# Fitting a Minibinder to an SprT-like Domain

The site on this SprT-like domain-containing protein mixes greasy helical surfaces with loops bearing polar groups. An 81-residue helical minibinder must cover the former without stripping water from polar atoms that it cannot hydrogen-bond in return. All structures and binding effects here are computational predictions, not experimental measurements.

Target sequence: MSQILDKRFLRKLYDCYITLPPFCGWRMPPARKVTFEITDADDHYGLFIPYPMRIQITTQNDSFYLLCDTLLHEMVHLYLFYNGHTDYNQHGEKFKKLSAEVCDTLLLSHEHFG

Starting binder: YYYREALEVAKEIEELLEEAKNSNDELVKRFRKLMKFLLKHFLEEIKNGKIKSEEDLEKEIKFFRRKAKLFKRLIKKAEKQ

Predicted complex (target, then binder):
């Protein structure tokens, strides 16, 4: 079992990323307002769920490459929700634009981020 | 082959962490914190044999190389002001 997949690791990773571009220029909730959960689902890598704000990461994230991409992906959904966008749970134009900014800024693969 | 390459990229990142050790640039300091955190866990996984396949190790190497590239860019930008 990977040592990196636990709630404390996710929270620390989130704390680091919200201080870095592009997220540091975005209005993001502090980590204490977000619940981080680990689930055993095998049909998705992550989910953002509001009410309360939760980021769920599955055990399929067994590498830094996957885990970081998945967390950052869900952080874009979180941003859209936290800032009142009703399409926060869709991979629409807003999501795609912001995801491209994340990928360009952090040098991620645009194809694998989704 | 990939194990050797993984240790080479880890060494490159350790050198960057040392180069940025006394930086006054806030972005460099924040990114250094992230890199130190990720590298520590990467090395622990290698030491404990947690990365099993060559394909998985190749992906981790690519990930850390991209992070090293970004870190170098931030360090150079801070030097130019």
């Amino acid at each position: 079992m990977s040592q990196i997949l636990d709630k404390r690791f996710l929270r620390k990773l989130y704390d680091c990323y919200i201080t870095l571009p592009p997220f540091c220029g975005w209005r993001m909730p502090p980590a204490r307002k977000v619940t981080f959960e680990i689930t055993d689902a095998d049909d998705h890598y992550g989910l953002f769920i509001p009410y309360p704000m939760r980021i769920q990461i599955t055990t399929q994230n067994d590498s830094f490459y996957l885990l970081c991409d998945t967390l950052l992906h869900e952080m874009v959904h979180l941003y859209l929700f936290y800032n009142g966008h009703t399409d926060y749970n869709q991979h629409g134009e807003k999501f795609k634009k912001l995801s491209a900014e994340v990928c360009d800024t952090l040098l991620l693969s645009h194809e694998h981020f989704g | 082959y990939y194990y050797r390459e993984a240790l080479e990229v880890a060494k490159e990142i350790e050198e960057l962490l040392e180069e940025a050790k006394n930086s006054n640039d806030e972005l460099v300091k924040r990114f250094r914190k992230l890199m130190k955190f990720l590298l520590k866990h990467f090395l622990e996984e290698i030491k404990n044999g947690k990365i099993k396949s060559e394909e998985d190790l190749e992906k981790e190497i690519k990930f850390f190389r991209r992070k090293a590239k970004l870190f170098k860019r931030l360090i150079k930008k801070a030097e130019k002001q």

Each mutant is built on the best design so far, the incumbent, and compared with it. Substitutions come in pairs, so their individual effects remain inferences. Residues belong to the binder unless assigned to the target.

## 1. F31N and F64E

Phe31 in helix 2 rests on target Leu20, and Phe64 in helix 3 meets the target's own Phe64. Modelling suggests much poorer binding. No reliable complex emerges, plausibly because polar groups replace two rings that cover hydrophobic surface. The starting design stays.

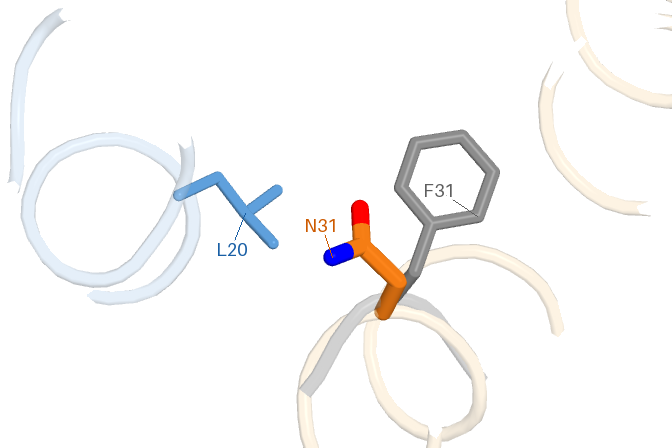
F31N beside target Leu20, overlaid on the earlier design's pose, with the old side chain gray, the new one orange and the target's residues blue. These views use one predicted model apiece and draw its polar contacts as dashes; the text follows the consensus of the predictions, so the two can differ.

## 2. A6R and K59Q

Ala6 in helix 1 makes no lasting target contact, while Lys59 in helix 3 grazes target Tyr65. The predicted interface is far better than the incumbent's. Arg6 also stays clear of the target, but Gln59 settles against Tyr65, and Asp56 gains a hydrogen bond to that tyrosine. A neutral amide may suit the ring better than a charge. Both substitutions carry forward.

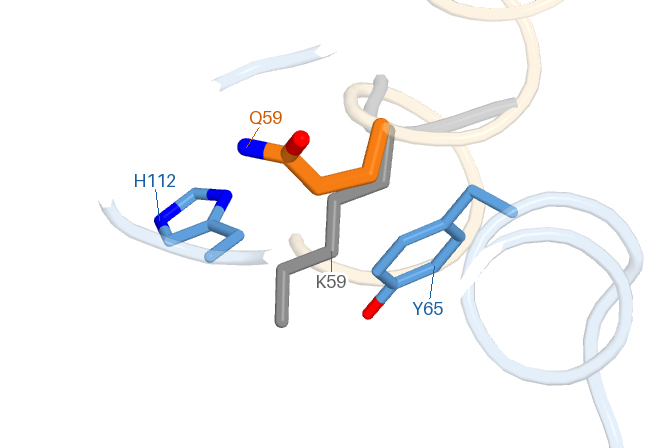
K59Q with target Tyr65 and His112.

## 3. K50V and E60D

Lys50, in a loop, hydrogen-bonds to the backbone of target Asp62; Glu60 in helix 3 lies against target Phe64. With these substitutions, computed binding improves greatly. Val50 touches target Gln3, while Asp60 contacts target Ser63 and hydrogen-bonds to the backbone of target Phe64. The shorter acid may place its carboxylate better. This mutant becomes the incumbent.

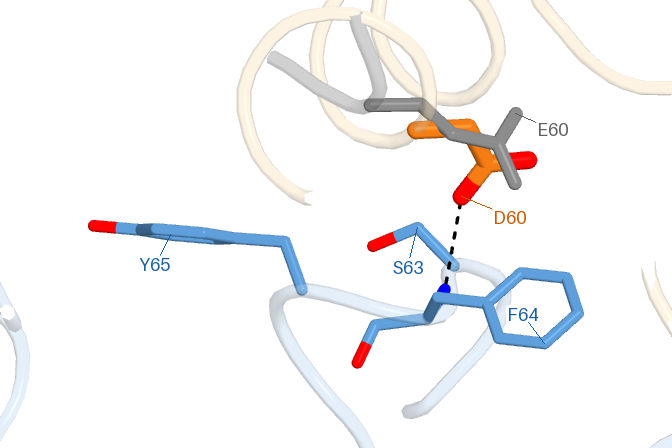
E60D with target Ser63, Phe64 and Tyr65.

## 4. L34M and F63W

Leu34 in helix 2 covers target Cys16, Tyr17 and Leu20. Phe63 in helix 3 covers target Phe64, Tyr65 and Cys68. Following substitution, predicted binding is enhanced. Flexible Met34 additionally reaches target Leu13. Trp63 gives up target Phe64 but hydrogen-bonds to target Asp69, which phenylalanine cannot do without an indole NH. Either gain could be responsible, and both substitutions are kept.

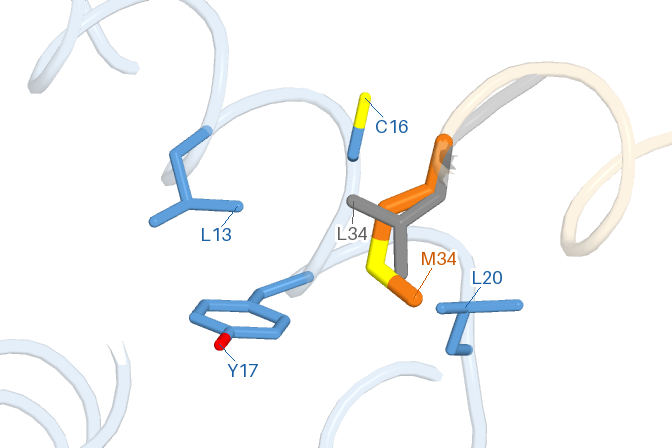
L34M with target Leu13, Cys16, Tyr17 and Leu20.

## 5. R30L and H41I

In helix 2, Arg30 hydrogen-bonds to the backbone of target Thr19, and His41 nestles among target Ile4, Phe9 and Phe64. Calculation suggests much poorer binding. Leu30 still touches the threonine but cannot form the bond. Ile41 keeps histidine's neighbours, though its branched shape may fit them less well. The incumbent stands.

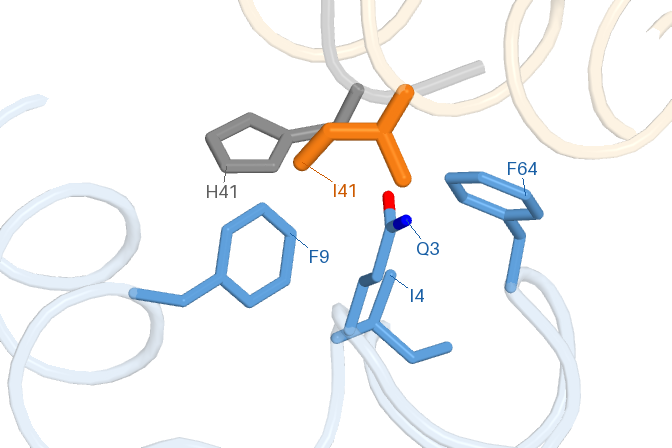
H41I with target Gln3, Ile4, Phe9 and Phe64.

## 6. K52Q and L70T

Loop residue Lys52 hydrogen-bonds to target Ser63, and Leu70 in helix 3 touches target Leu106 and Leu107. The modelled interface is about equal to the incumbent's. Gln52 bonds to the backbone of target Asp62 instead, and Thr70 retains only target Leu107. New hydrogen bonds from Glu45 may offset the lost packing. Neither substitution is adopted.

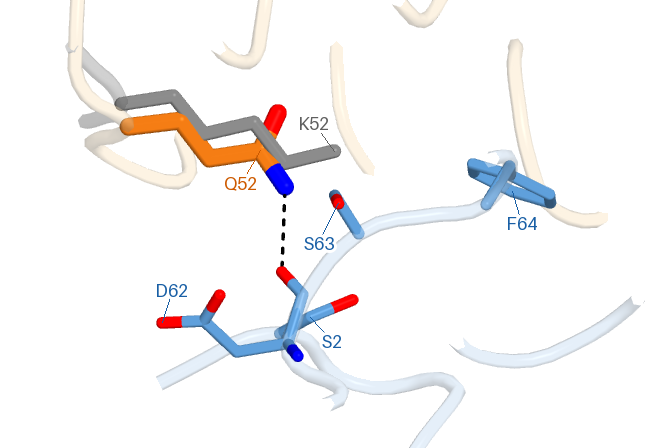
K52Q with target Ser2, Asp62, Ser63 and Phe64.

## 7. H41R and D56N

His41 occupies its hydrophobic niche, while Asp56 in helix 3 hydrogen-bonds to target Tyr65, close to the like charge of target Asp62. Once these substitutions are introduced, predicted binding weakens. Arg41 forms a salt bridge with target Asp6 but leaves target Ile4. Asn56 removes the repulsion and adds hydrogen bonds. Placing a charge beside aromatic rings may cost more than these gains repay. The incumbent remains.

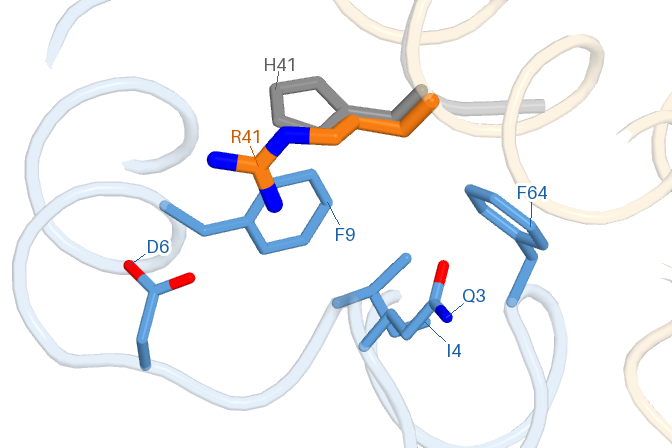
H41R with target Ile4, Asp6, Phe9 and Phe64.

## 8. H41Y and D60F

His41 touches target Ile4, Phe9 and Phe64; Asp60 now hydrogen-bonds to the backbone of target Phe64 and Tyr65. Computed binding drops sharply. Tyr41 retains all three partners, and Phe60 lies against both target rings but cannot accept hydrogen bonds. Unpaired backbone groups are a likely penalty. The mutant is set aside.

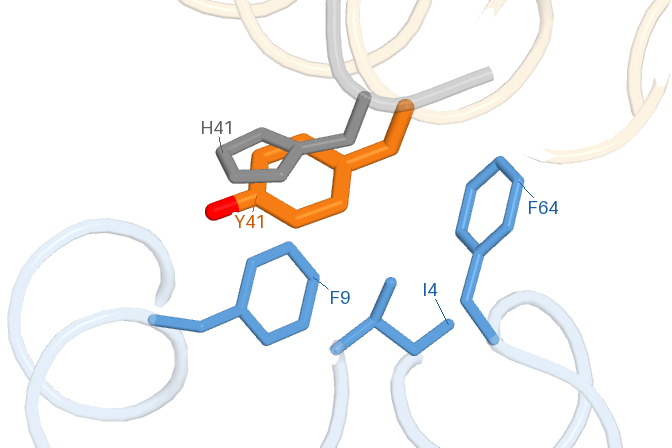
H41Y with target Ile4, Phe9 and Phe64.

## 9. V50W and W63R

Val50 now only brushes target Met1, whereas Trp63 covers target Tyr65 and Cys68 and bonds to target Asp69. Modelling suggests far poorer binding, with no dependable docked arrangement. Arginine could in principle pair with the aspartate, but it lacks the indole's broad hydrophobic face; Trp50 may also crowd the loop. The incumbent is retained.

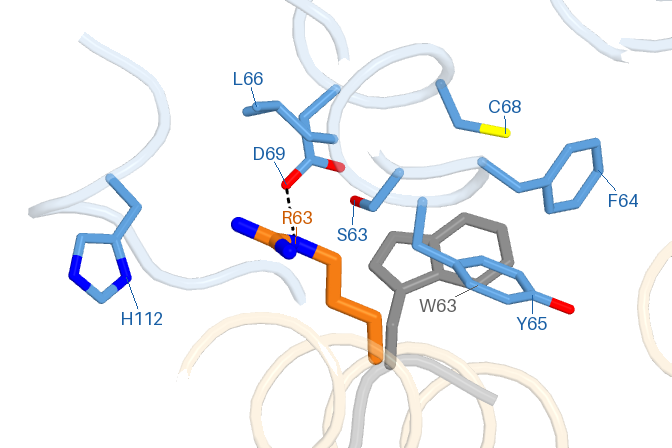
W63R with target Tyr65, Cys68, Asp69 and their neighbours.

## 10. L27Y and D60G

Leu27 in helix 2 rests on target Pro21, and Asp60 holds the target backbone. The predicted interface is much worse than the incumbent's. Tyr27 extends to target Cys24, but Gly60 scarcely reaches target Tyr65. Glycine forfeits the carboxylate's bonds and may loosen helix 3. Neither change is kept.

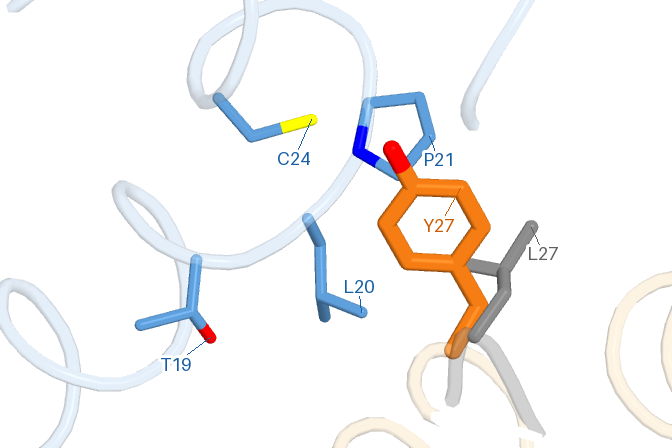
L27Y with target Thr19, Leu20, Pro21 and Cys24.

## 11. K33E and D56Q

Lys33 in helix 2 has no persistent target partner; Asp56 bonds to target Tyr65. With these substitutions, modelled binding weakens greatly. Glu33 also makes no lasting contact, while Gln56 turns from the tyrosine to target Asp62 and Ser63. Trp63 loses its bond to target Asp69, suggesting that the longer side chain disturbs how helix 3 sits. The incumbent stays.

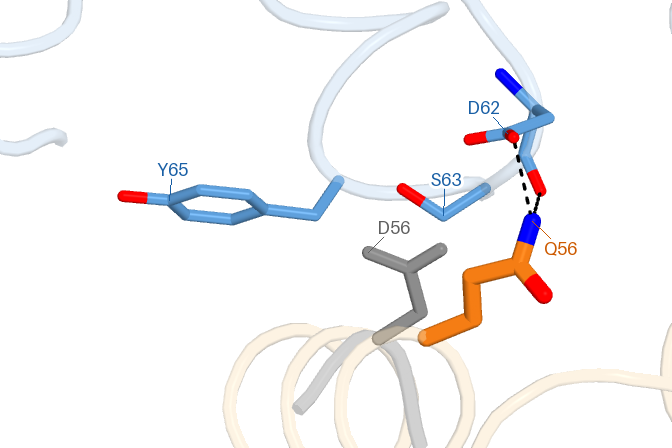
D56Q with target Asp62, Ser63 and Tyr65.

## 12. H41L and D56F

His41 lies among three hydrophobic target residues, and Asp56 beside target Tyr65. Following substitution, predicted binding is greatly reduced. Leu41 keeps the same partners, while Phe56 shifts to target Asp62, Ser63 and Leu66. The hydrogen bonds to target Tyr65 and Asp69 disappear from positions 56 and 63, and extra hydrophobicity apparently cannot compensate. The mutant is dropped.

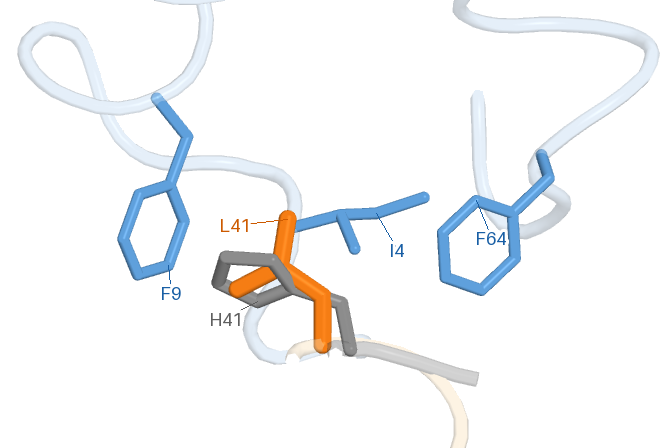
H41L with target Ile4, Phe9 and Phe64.

## 13. R30N and E45V

Arg30 bonds to the backbone of target Thr19, while Glu45 in helix 2 skims target Gln3 and Phe64. Calculation suggests essentially unchanged binding. Asn30 preserves the bond, and Val45 leans on target Phe64. Taken with R30L, this hints that position 30 needs a hydrogen-bond donor more than a charge. The incumbent continues.

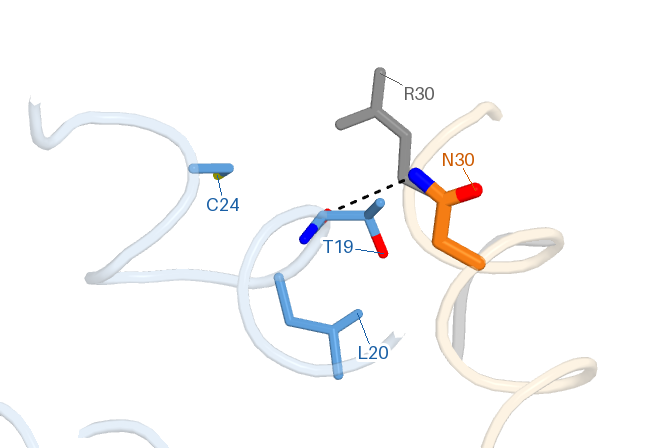
R30N with target Thr19, Leu20 and Cys24.

## 14. F42M and D60F

Phe42 in helix 2 presses on target Phe64, whose backbone Asp60 binds. The computed interface is far worse than the incumbent's. Met42 makes no stable contact, and Phe60 touches only target Tyr65. Target Phe64 thus loses both an aromatic neighbour and a polar partner, a likely explanation. Both substitutions are discarded.

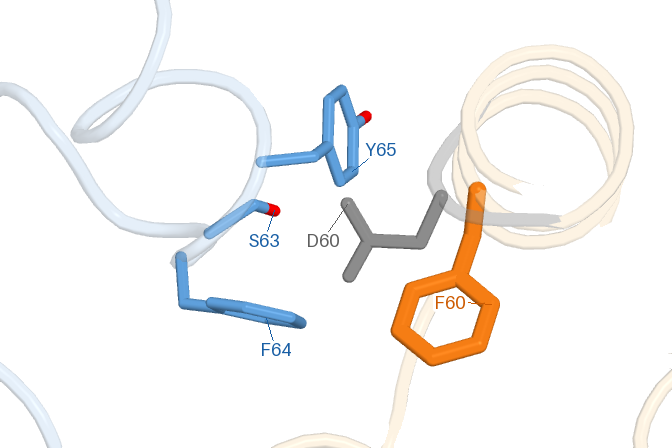
D60F with target Ser63, Phe64 and Tyr65.

## 15. Q59W and F64L

Gln59 lies against target Tyr65, and binder Phe64 against target Phe64. With this pair introduced, predicted binding weakens substantially. Trp59 adds contact with target His112, but Leu64 loses touch with the target. As with F64E, removing the ring may be costly, even when the replacement is hydrophobic. The incumbent holds.

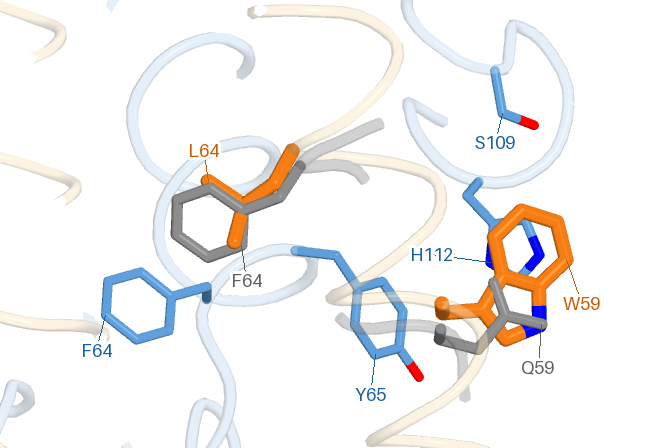
Q59W and F64L with target Phe64, Tyr65, Ser109 and His112.

## 16. F37Y and D60V

Phe37 in helix 2 spans target Phe9, Lys12 and Leu13; Asp60 caps target backbone groups. Computed binding is greatly reduced. No trustworthy complex is obtained, so contacts cannot explain the result. Valine cannot reproduce aspartate's bonds, and the tyrosine hydroxyl may lack a partner. The incumbent is unchanged.

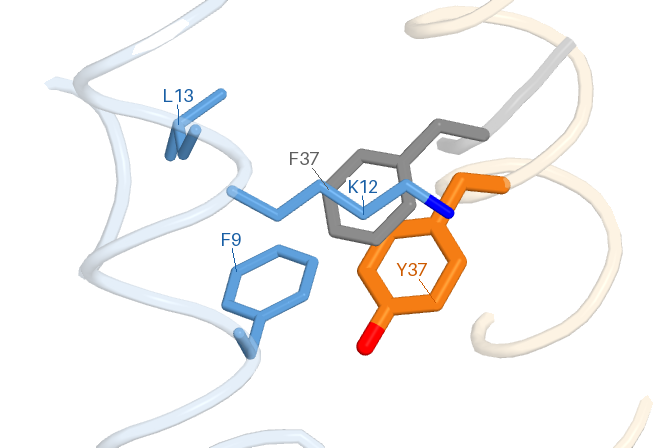
F37Y with target Phe9, Lys12 and Leu13.

## 17. F37V and E44G

Phe37 spans the same three target residues, while Glu44, also in helix 2, only grazes target Gln3. Modelling suggests poorer binding. Val37 reaches target Phe9 alone, probably leaving hydrophobic surface uncovered. Gly44 remains marginal to the interface but may destabilize the helix. This mutant is not adopted.

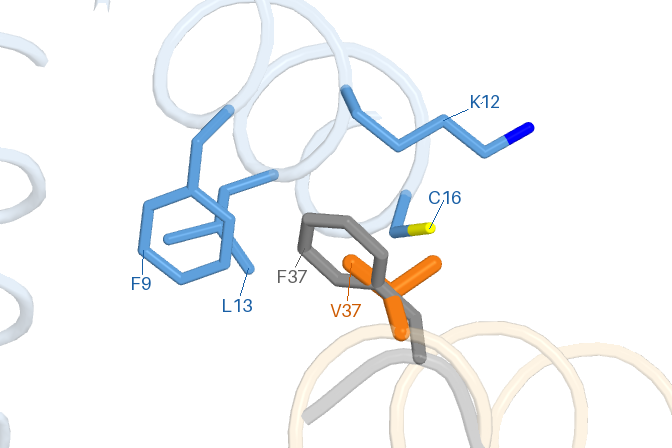
F37V with target Phe9, Lys12, Leu13 and Cys16.

## What the target asks of a binder

The best design is mutant 4, carrying A6R, L34M, K50V, K59Q, E60D and F63W. Its interface is modelled with confidence, and it is predicted to bind far better than the starting design.

Final binder: YYYRERLEVAKEIEELLEEAKNSNDELVKRFRKMMKFLLKHFLEEIKNGVIKSEEDLEQDIKWFRRKAKLFKRLIKKAEKQ

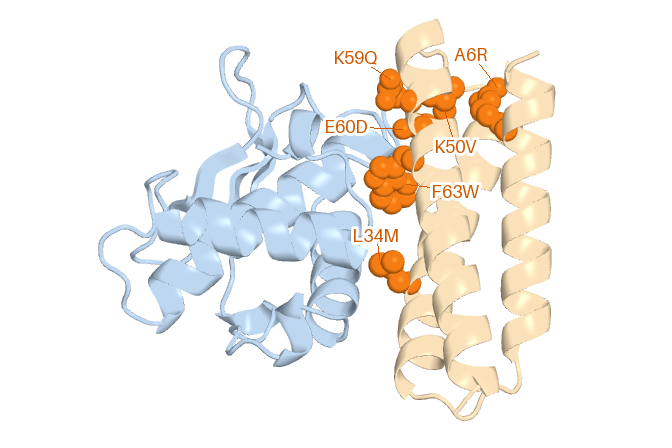
The final complex, with the target pale blue, the binder pale orange and side chains that differ from the start shown as orange spheres.

The predictions favor a hydrophobic face on helix 2, with Phe31, Met34 and Phe37 covering the target between Phe9 and Leu20. Around target Phe64 they favor rings: His41, Phe42 and binder Phe64. Trp63 combines a broad surface with a hydrogen bond to target Asp69.

Polar positions matter too. The models favor Asp60 against the backbone of target Phe64 and Tyr65, Asp56 and Gln59 beside that tyrosine, and a donor at position 30 for target Thr19. Positions 45, 52 and 70 appear more tolerant.

Although no substitution is tested alone, the predictions argue against shrinking the aromatic contacts or making them charged, replacing His41 or Asp56, and exchanging Asp60 for glycine or a hydrophobic residue. Added contacts do not by themselves improve predicted binding.